The target is a DUF5658 domain-containing protein from a Patescibacteria bacterium.

Target sequence: MRRSLLFLAVCSALDELVTFRNLSVGGVEFNPRVDWLISVNPLLYPLFDAAIIAVAWRMDRFLTDRQVETWIIWTASGLVRLLCFTFSLFY

Starting binder sequence: SLAKHMRSLARIIPLMIEAIAVKMKSGEEPKGQKEIARLIKQIFSIIRNAIKDVAKGDKEIEEGLLTITAELISPAINYVKFLEANN

Backbone model:
């Protein structure tokens, strides 16, 4: 379970990094929430993702205590973020 | 329990690799972008179905997981909408 959340966190960080790389070369952020967060303070985007991942971690531990396996949910979410990273990287 | 969802996700990985390879060969080929959007949507469907299995009828757990997941993948949701709008 914890490995899948780590995978998700790494993929999210990669997607964040490529977003900042693209902005530095004149690109555009398509997500209006992310764009607003960055315009206020660039650190707000990583902090927002970290907060959501922390909420996901709390939910994962709650469900694990109830003997519910959630690793597929986090792994699939990480794959979504990885696709965004990969496609944005080869823009 | 989760085996069917794992198999569904495993089928998508080769398709992801192929779509990325097409994108690299074609540059800005719109077809490659559409395939990525379709794969992201398929992963969304797998996530939703897995959440329903995990929640086992508990609507609060189901809604909580859907909300958390929607926020986790929000960048991809807007990226898919952008691709569909510009094609």
């Amino acid at each position: 379970m914890r490995r899948s959340l780590l995978f998700l966190a790494v993929c999210s960080a990669l997607d964040e990094l490529v977003t900042f790389r693209n902005l530095s070369v004149g690109g555009v952020e398509f997500n209006p929430r992310v764009d607003w967060l960055i315009s206020v303070n660039p650190l707000l985007y990583p902090l927002f993702d970290a907060a959501i991942i922390a909420v996901a971690w709390r939910m994962d531990r709650f469900l694990t205590d109830r003997q519910v396996e959630t690793w597929i949910i986090w792994t699939a979410s990480g794959l979504v973020r990885l696709l965004c990273f990969t496609f944005s990287l080869f823009y | 329990s989760l085996a069917k969802h794992m198999r569904s996700l495993a089928r998508i990985i080769p398709l992801m690799i192929e779509a990325i390879a097409v994108k690299m060969k074609s540059g800005e080929e719109p077809k490659g972008q559409k395939e990525i959007a379709r794969l992201i949507k398929q992963i969304f469907s797998i996530i939703r179905n897995a959440i329903k299995d995990v929640a086992k009828g508990d609507k609060e757990i189901e809604e909580g997981l859907l909300t958390i997941t929607a926020e986790l993948i929000s960048p991809a949701i807007n990226y898919v909408k952008f691709l569909e709008a510009n094609n």

Every structure and outcome here comes from prediction, and no binding has been measured.

We begin with K23L+Y79F+F82Y, which ranks better than the starting design. On the binder's first helix, L23 keeps the lysine's contact with target F87 and trades target F90 for Y91. On its third helix, F79 still meets target F30 and F87, and Y82 still meets F30. Removing a charge beside these aromatic rings plausibly helps, but the mutations arrive together, and all three pass into the incumbent.

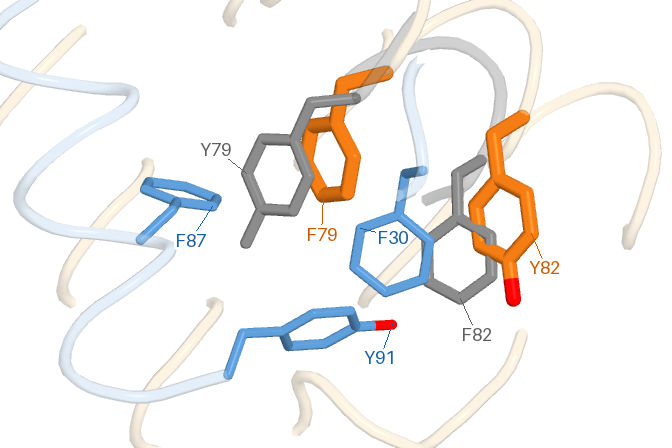
Y79F and F82Y near target F30, F87 and Y91, with old side chains gray, new ones orange and target residues blue. In every panel, a dashed line is a polar contact in that particular model; the text counts only contacts that most of the models share.

Round two, E28R+L66F, is predicted to be tolerated, ranking about level with the incumbent. The new arginine, in a binder loop, only grazes target Y91, and binder position 66 has no lasting contact as either leucine or phenylalanine. Neither mutation is kept.

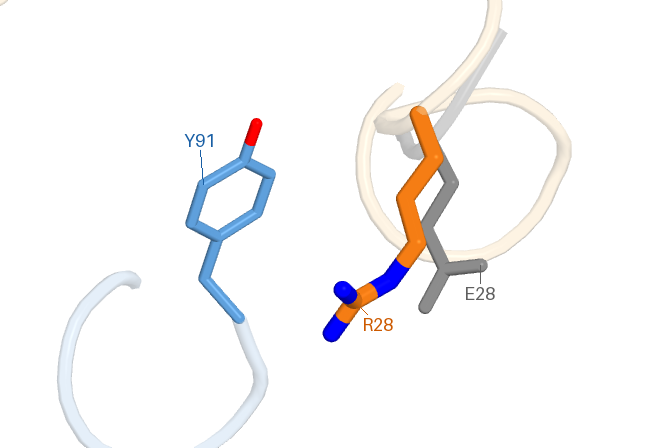
E28R beside target Y91.

M16E+I68G+S74L underperforms in silico. Binder E16 finds a hydrogen bond to the backbone of target V80, but brings a charge against the greasy L79 and L83. Glycine at binder 68 gives up the isoleucine's hold on target V55, A56, M59 and W74, while L74 leans on target R33 without the serine's hydrogen bond. Any of these could contribute.

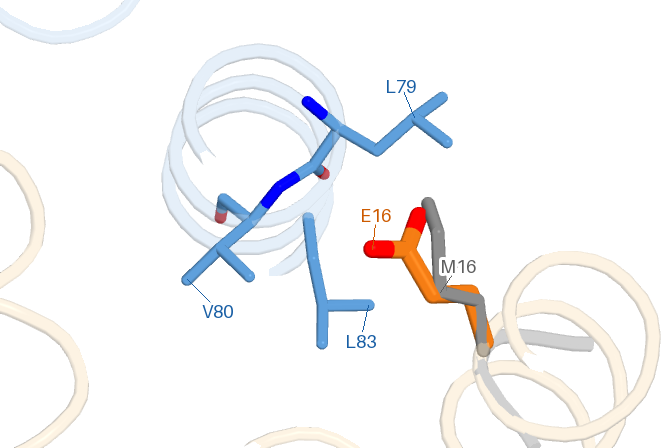
M16E with target L79, V80 and L83.

With L23I+L72Y+F79M, predicted affinity is lower. Binder L72 sits among target L8, I52, I53 and W74; tyrosine keeps the aliphatic partners but loses W74, suggesting a poorer fit for a rigid, polar-tipped ring. Binder M79 exchanges target F30 for C84, and I23 adds contacts with target T86 and F90. Those new contacts are not enough to lift the combination.

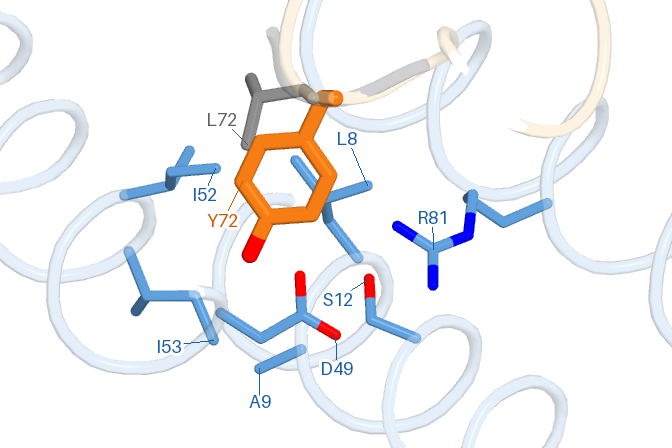
L72Y among target L8, I52, I53 and R81.

Round five brings I47T+E71H+N78P, a poorer predicted binder. On the binder's second helix, T47 still touches target A76, though with a more polar side chain. Binder H71 reduces a salt bridge with target R33 to a hydrogen bond. Binder P78 loses the asparagine's hydrogen bond to target N31, and proline may also strain the third helix.

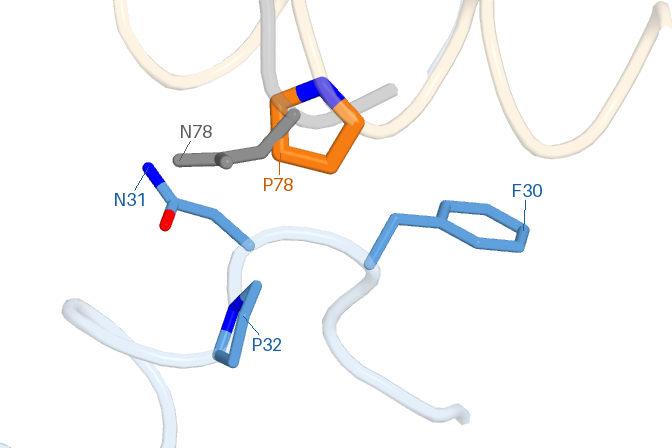
N78P next to target F30, N31 and P32.

V54E+I68V ranks worse as well. Binder V54 touches target V68, E69 and I73, whereas glutamate hydrogen-bonds to the E69 backbone at the price of bringing like charges together. At binder 68, the shorter valine keeps target A56, M59 and W74 but no longer reaches V55. This round alone cannot separate the two effects.

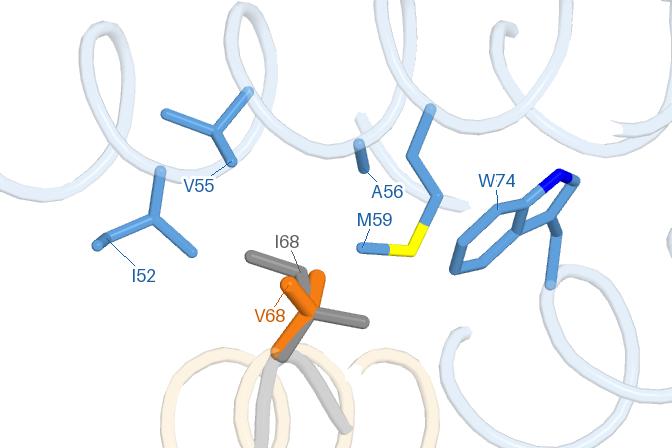
I68V facing target I52, V55, A56, M59 and W74.

Next, S1A+L23M+L72A is predicted to be damaging. Binder residue 1 skims target E69 either way, and M23 keeps the leucine's partners, target F87 and Y91. The conspicuous change is at binder 72, where alanine retains the backbone hydrogen bond to target R81 but loses touch with L8, I52, I53 and W74. That emptied pocket is the likeliest cause.

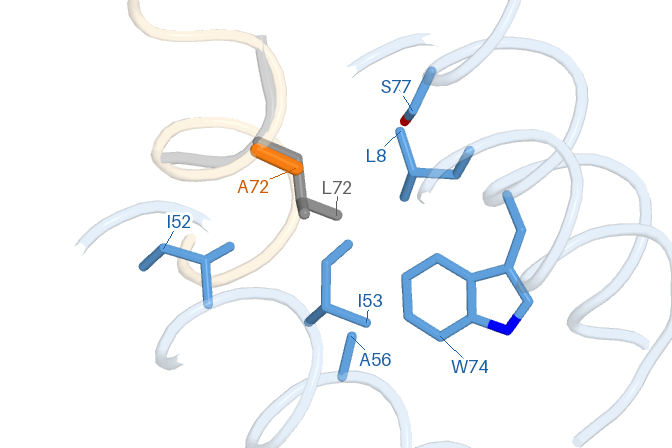
L72A with target L8, I52, I53 and W74.

In round eight, H5W+S74W+N78E underperforms the incumbent in silico. Binder W5 lies against target W71 and I72 but drops the histidine's hydrogen bond to E69. Likewise, binder W74 loses the hydrogen bond to target R33, and binder E78 the one to target N31. Each side chain stays at the interface while shedding a polar interaction, which may explain the decline.

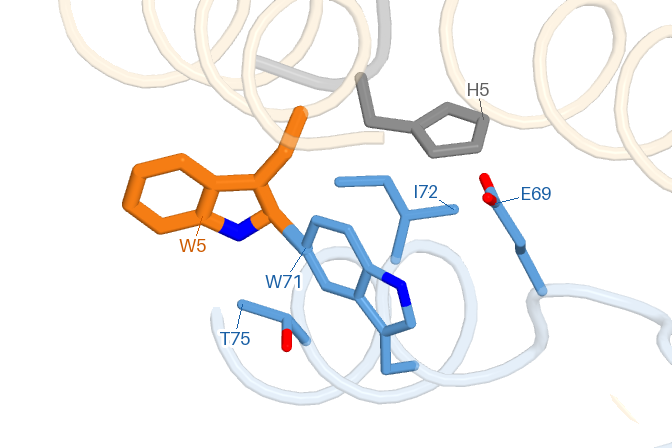
H5W near target E69, W71, I72 and T75.

I13N+I47V ranks far worse, and the complex can no longer be modelled reliably. In the incumbent, binder I13 only brushes target L79, and binder I47 rests on target A76. Such modest contacts do not explain the size of the drop. One possibility is that these isoleucines also support the binder's own core, where asparagine would be unwelcome.

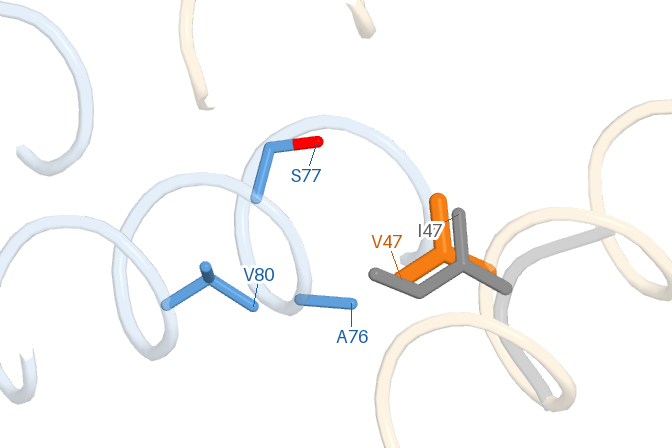
I47V with target A76, S77 and V80.

Predicted affinity falls with L23A+E71A+F79L. Binder A23 still reaches target F87 but not Y91, and L79 preserves the phenylalanine's contacts with target F30 and F87. Binder A71 stays against target I52 but cannot form the salt bridge with R33, and binder S74 loses its hydrogen bond to that arginine too. As in round five, removing the acid at 71 accompanies a decline.

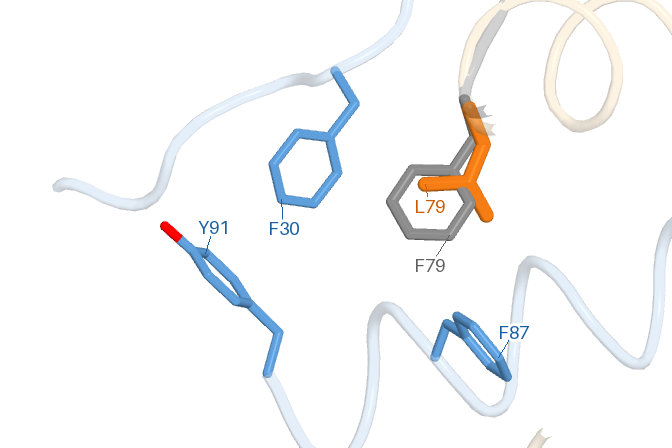
F79L beside target F30, F87 and Y91.

L9V+I68F+L72A is a much poorer predicted binder. Binder V9 keeps target I72 but lets go of W71 and T75. Binder F68 retains the isoleucine's partners and adds target I52, yet A72 again vacates the neighbouring pocket. A larger residue at 68 does not rescue this combination, and may itself crowd the site.

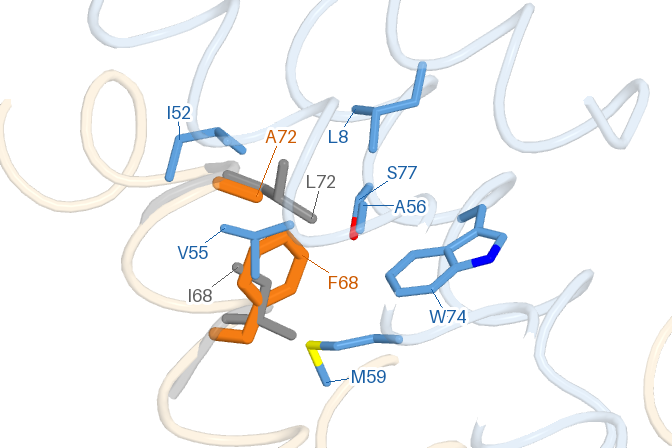
I68F and L72A against target L8, I52, V55, A56, M59 and W74.

Round twelve, I20M+F79W+L83R, leaves the ranking essentially unchanged and is not adopted. Binder M20 covers the same target residues as isoleucine: L83, T86 and F87. Binder W79 loses its hold on target F30 and F87, while the new R83 just reaches target F30 and Y91. This suggests that the contacts from 79 are dispensable here, or are offset by other changes.

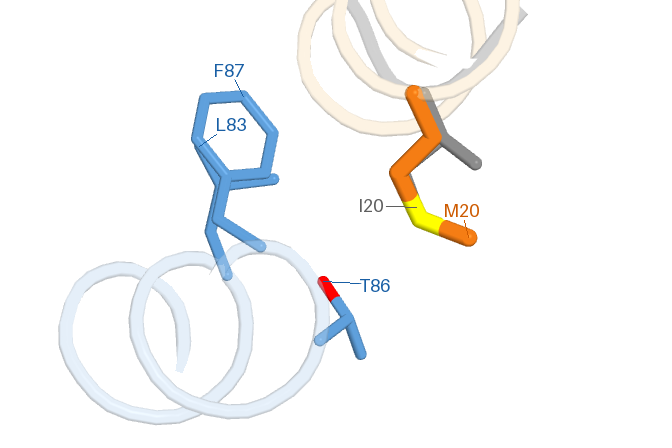
I20M with target L83, T86 and F87.

I51K+L65E is predicted to be severely damaging, and yields no trustworthy bound structure. In the incumbent, binder I51 lies against target I73 and binder L65 against target L63. Both mutations put a charge where nonpolar side chains meet, so the cost of stripping water from those charges is a reasonable explanation.

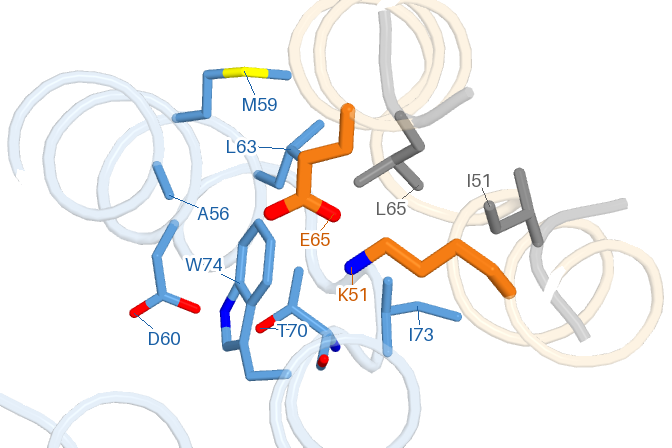
L65E and I51K, overlaid on the earlier design's pose, near target M59, L63, I73 and W74.

V54E+S74E outperforms the incumbent in silico. Binder E54 repeats its behaviour from round six, bonding to the backbone of target E69 while sitting near its charge. Binder E74 turns the serine's hydrogen bond with target R33 into a salt bridge, and hydrogen-bonds to target N31 as binder N78 gives that role up. Since V54E also appears in a losing pair, S74E is the more plausible source of the gain, although it is never tested alone. Both are carried forward.

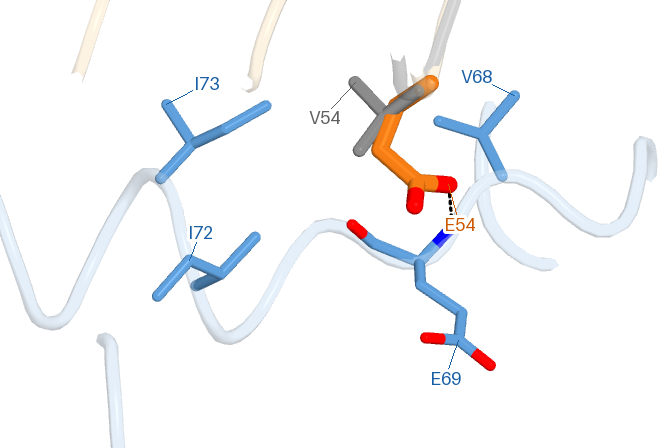
V54E with target V68, E69, I72 and I73.

In round fifteen, E28R+Q33N+R38S is predicted to be advantageous. None of these binder positions holds the target steadily beforehand. Now R28 lies along target Y91 and hydrogen-bonds to its backbone, N33 also hydrogen-bonds to Y91, and S38 stays out of contact. Binder F79, Y82 and L83 close around the same tyrosine. E28R brought no gain in round two, so any benefit from it seems to depend on context. All three join the incumbent.

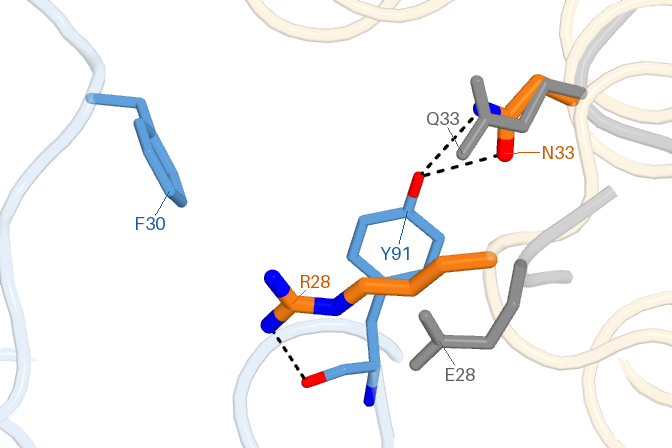
E28R and Q33N near target F30 and Y91.

M16W+M24F+I40W ranks far worse, and the binder shifts on the target. Before the change, binder M16 touches target L79 and L83, M24 touches target F90, and I40 touches target L83. None of the aromatic replacements keeps a stable contact, and binder R28 loses its bond to target Y91. The rings are probably too bulky, together, for the original arrangement.

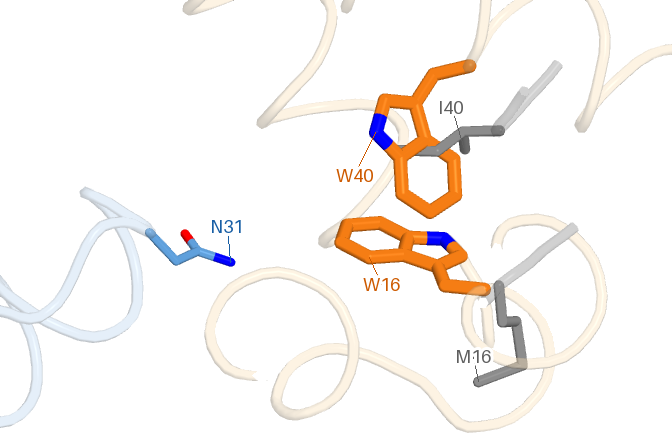
M16W and I40W with target N31, the old binder overlaid on the new pose.

Predicted affinity is much lower for L2A+I43E, which has no dependable docked model. Alanine shortens binder L2, a side chain that had rested on target W71. Binder I43 makes only glancing contact with target V80 and L83, but glutamate there would bring a charge to a nonpolar spot, perhaps disturbing the binder's fold as well.

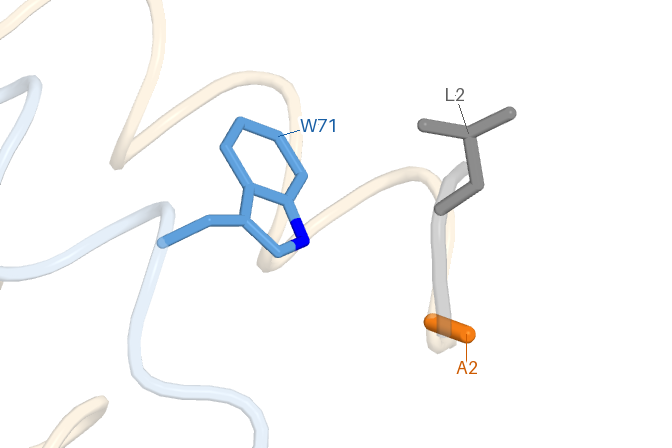
L2A, overlaid on the earlier design's pose, beside target W71.

M16L+N33G+P75L underperforms heavily in silico, leaving the binder's placement uncertain. In the incumbent, binder M16 meets target L79 and L83, N33 hydrogen-bonds to target Y91, and P75 sits against target R81. Glycine removes the hydrogen-bonding side chain, and replacing proline could reshape the third helix, but we cannot tell which mutation matters most.

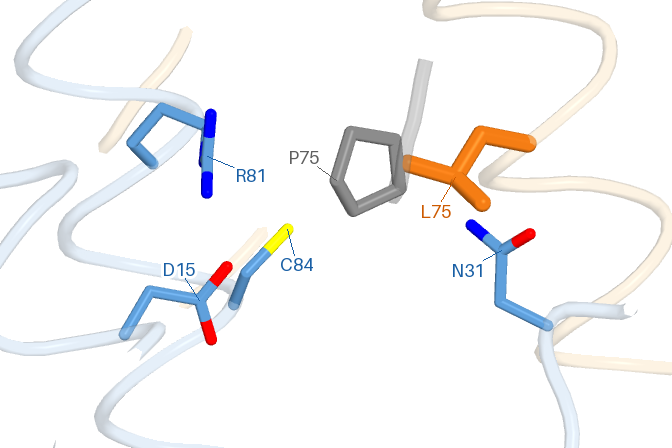
P75L, overlaid on the earlier design's pose, with target D15, N31, R81 and C84.

N33D+D58Y+F79S is a far poorer predicted binder, again without a credible complex. At binder 33, aspartate adds a charge and removes the amide that bonded to target Y91. Binder D58, in a loop, had only slight contact with target R66. Binder S79 discards a ring that lay against target F87 and Y91; given that tryptophan was tolerated there, the trouble may be lost hydrophobic bulk more than any particular contact.

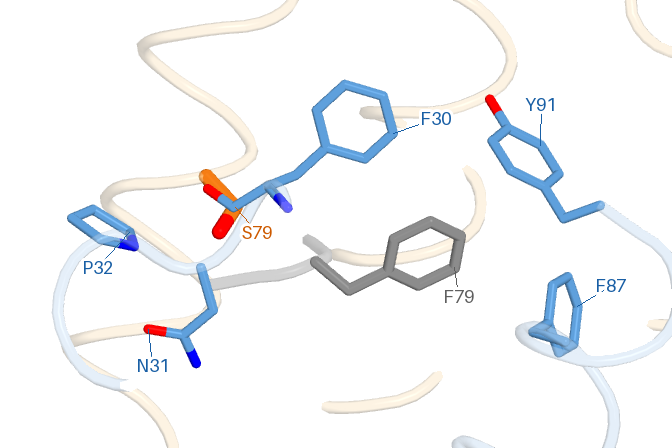
F79S, overlaid on the earlier design's pose, near target F30, F87 and Y91.

The best design overall is therefore the incumbent from round fifteen, carrying K23L+E28R+Q33N+R38S+V54E+S74E+Y79F+F82Y. It ranks far better than the start, and its interface is predicted with confidence.

Final binder sequence: SLAKHMRSLARIIPLMIEAIAVLMKSGREPKGNKEIASLIKQIFSIIRNAIKDEAKGDKEIEEGLLTITAELIEPAINFVKYLEANN

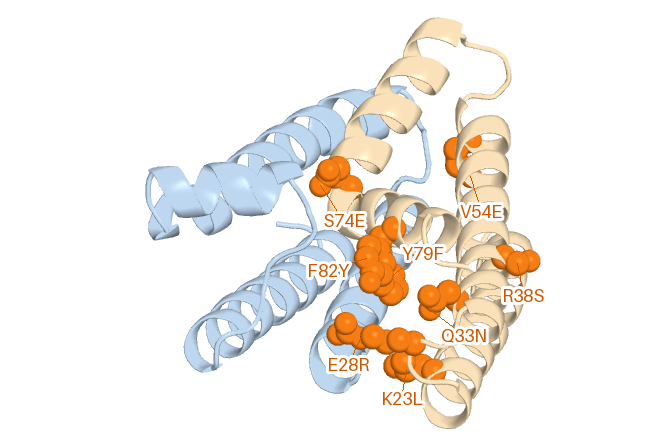
The final complex, with the target pale blue, the binder pale orange and side chains that differ from the start shown as orange spheres.

So what does this target want? With the caution that mutations always came in groups, the predictions favor a broad, mostly aliphatic binder face. Leucine at binder 72 fills the pocket of target L8, I52, I53 and W74, and isoleucine at 68 covers target V55, A56, M59 and W74. Binder I51 and L65 cover target I73 and L63, while M16, I20 and I40 gather around target L83. Binder L2 and L9 rest on target W71, with H5 bonding to nearby E69.

The favored polar groups have specific partners: glutamates at binder 71 and 74 for target R33, and R28 and N33 for target Y91. Around the target's aromatic F30, F87 and Y91, the predictions favor leucine at binder 23 and large rings at 79 and 82.

They argue against shrinking binder 68 or 72, placing charges at 16, 43, 51 or 65, crowding 16, 24 and 40 with aromatics at once, and giving up the salt bridges to target R33. Even lightly touching residues such as binder I13 and I43 are best left hydrophobic, since they may hold the binder itself in shape.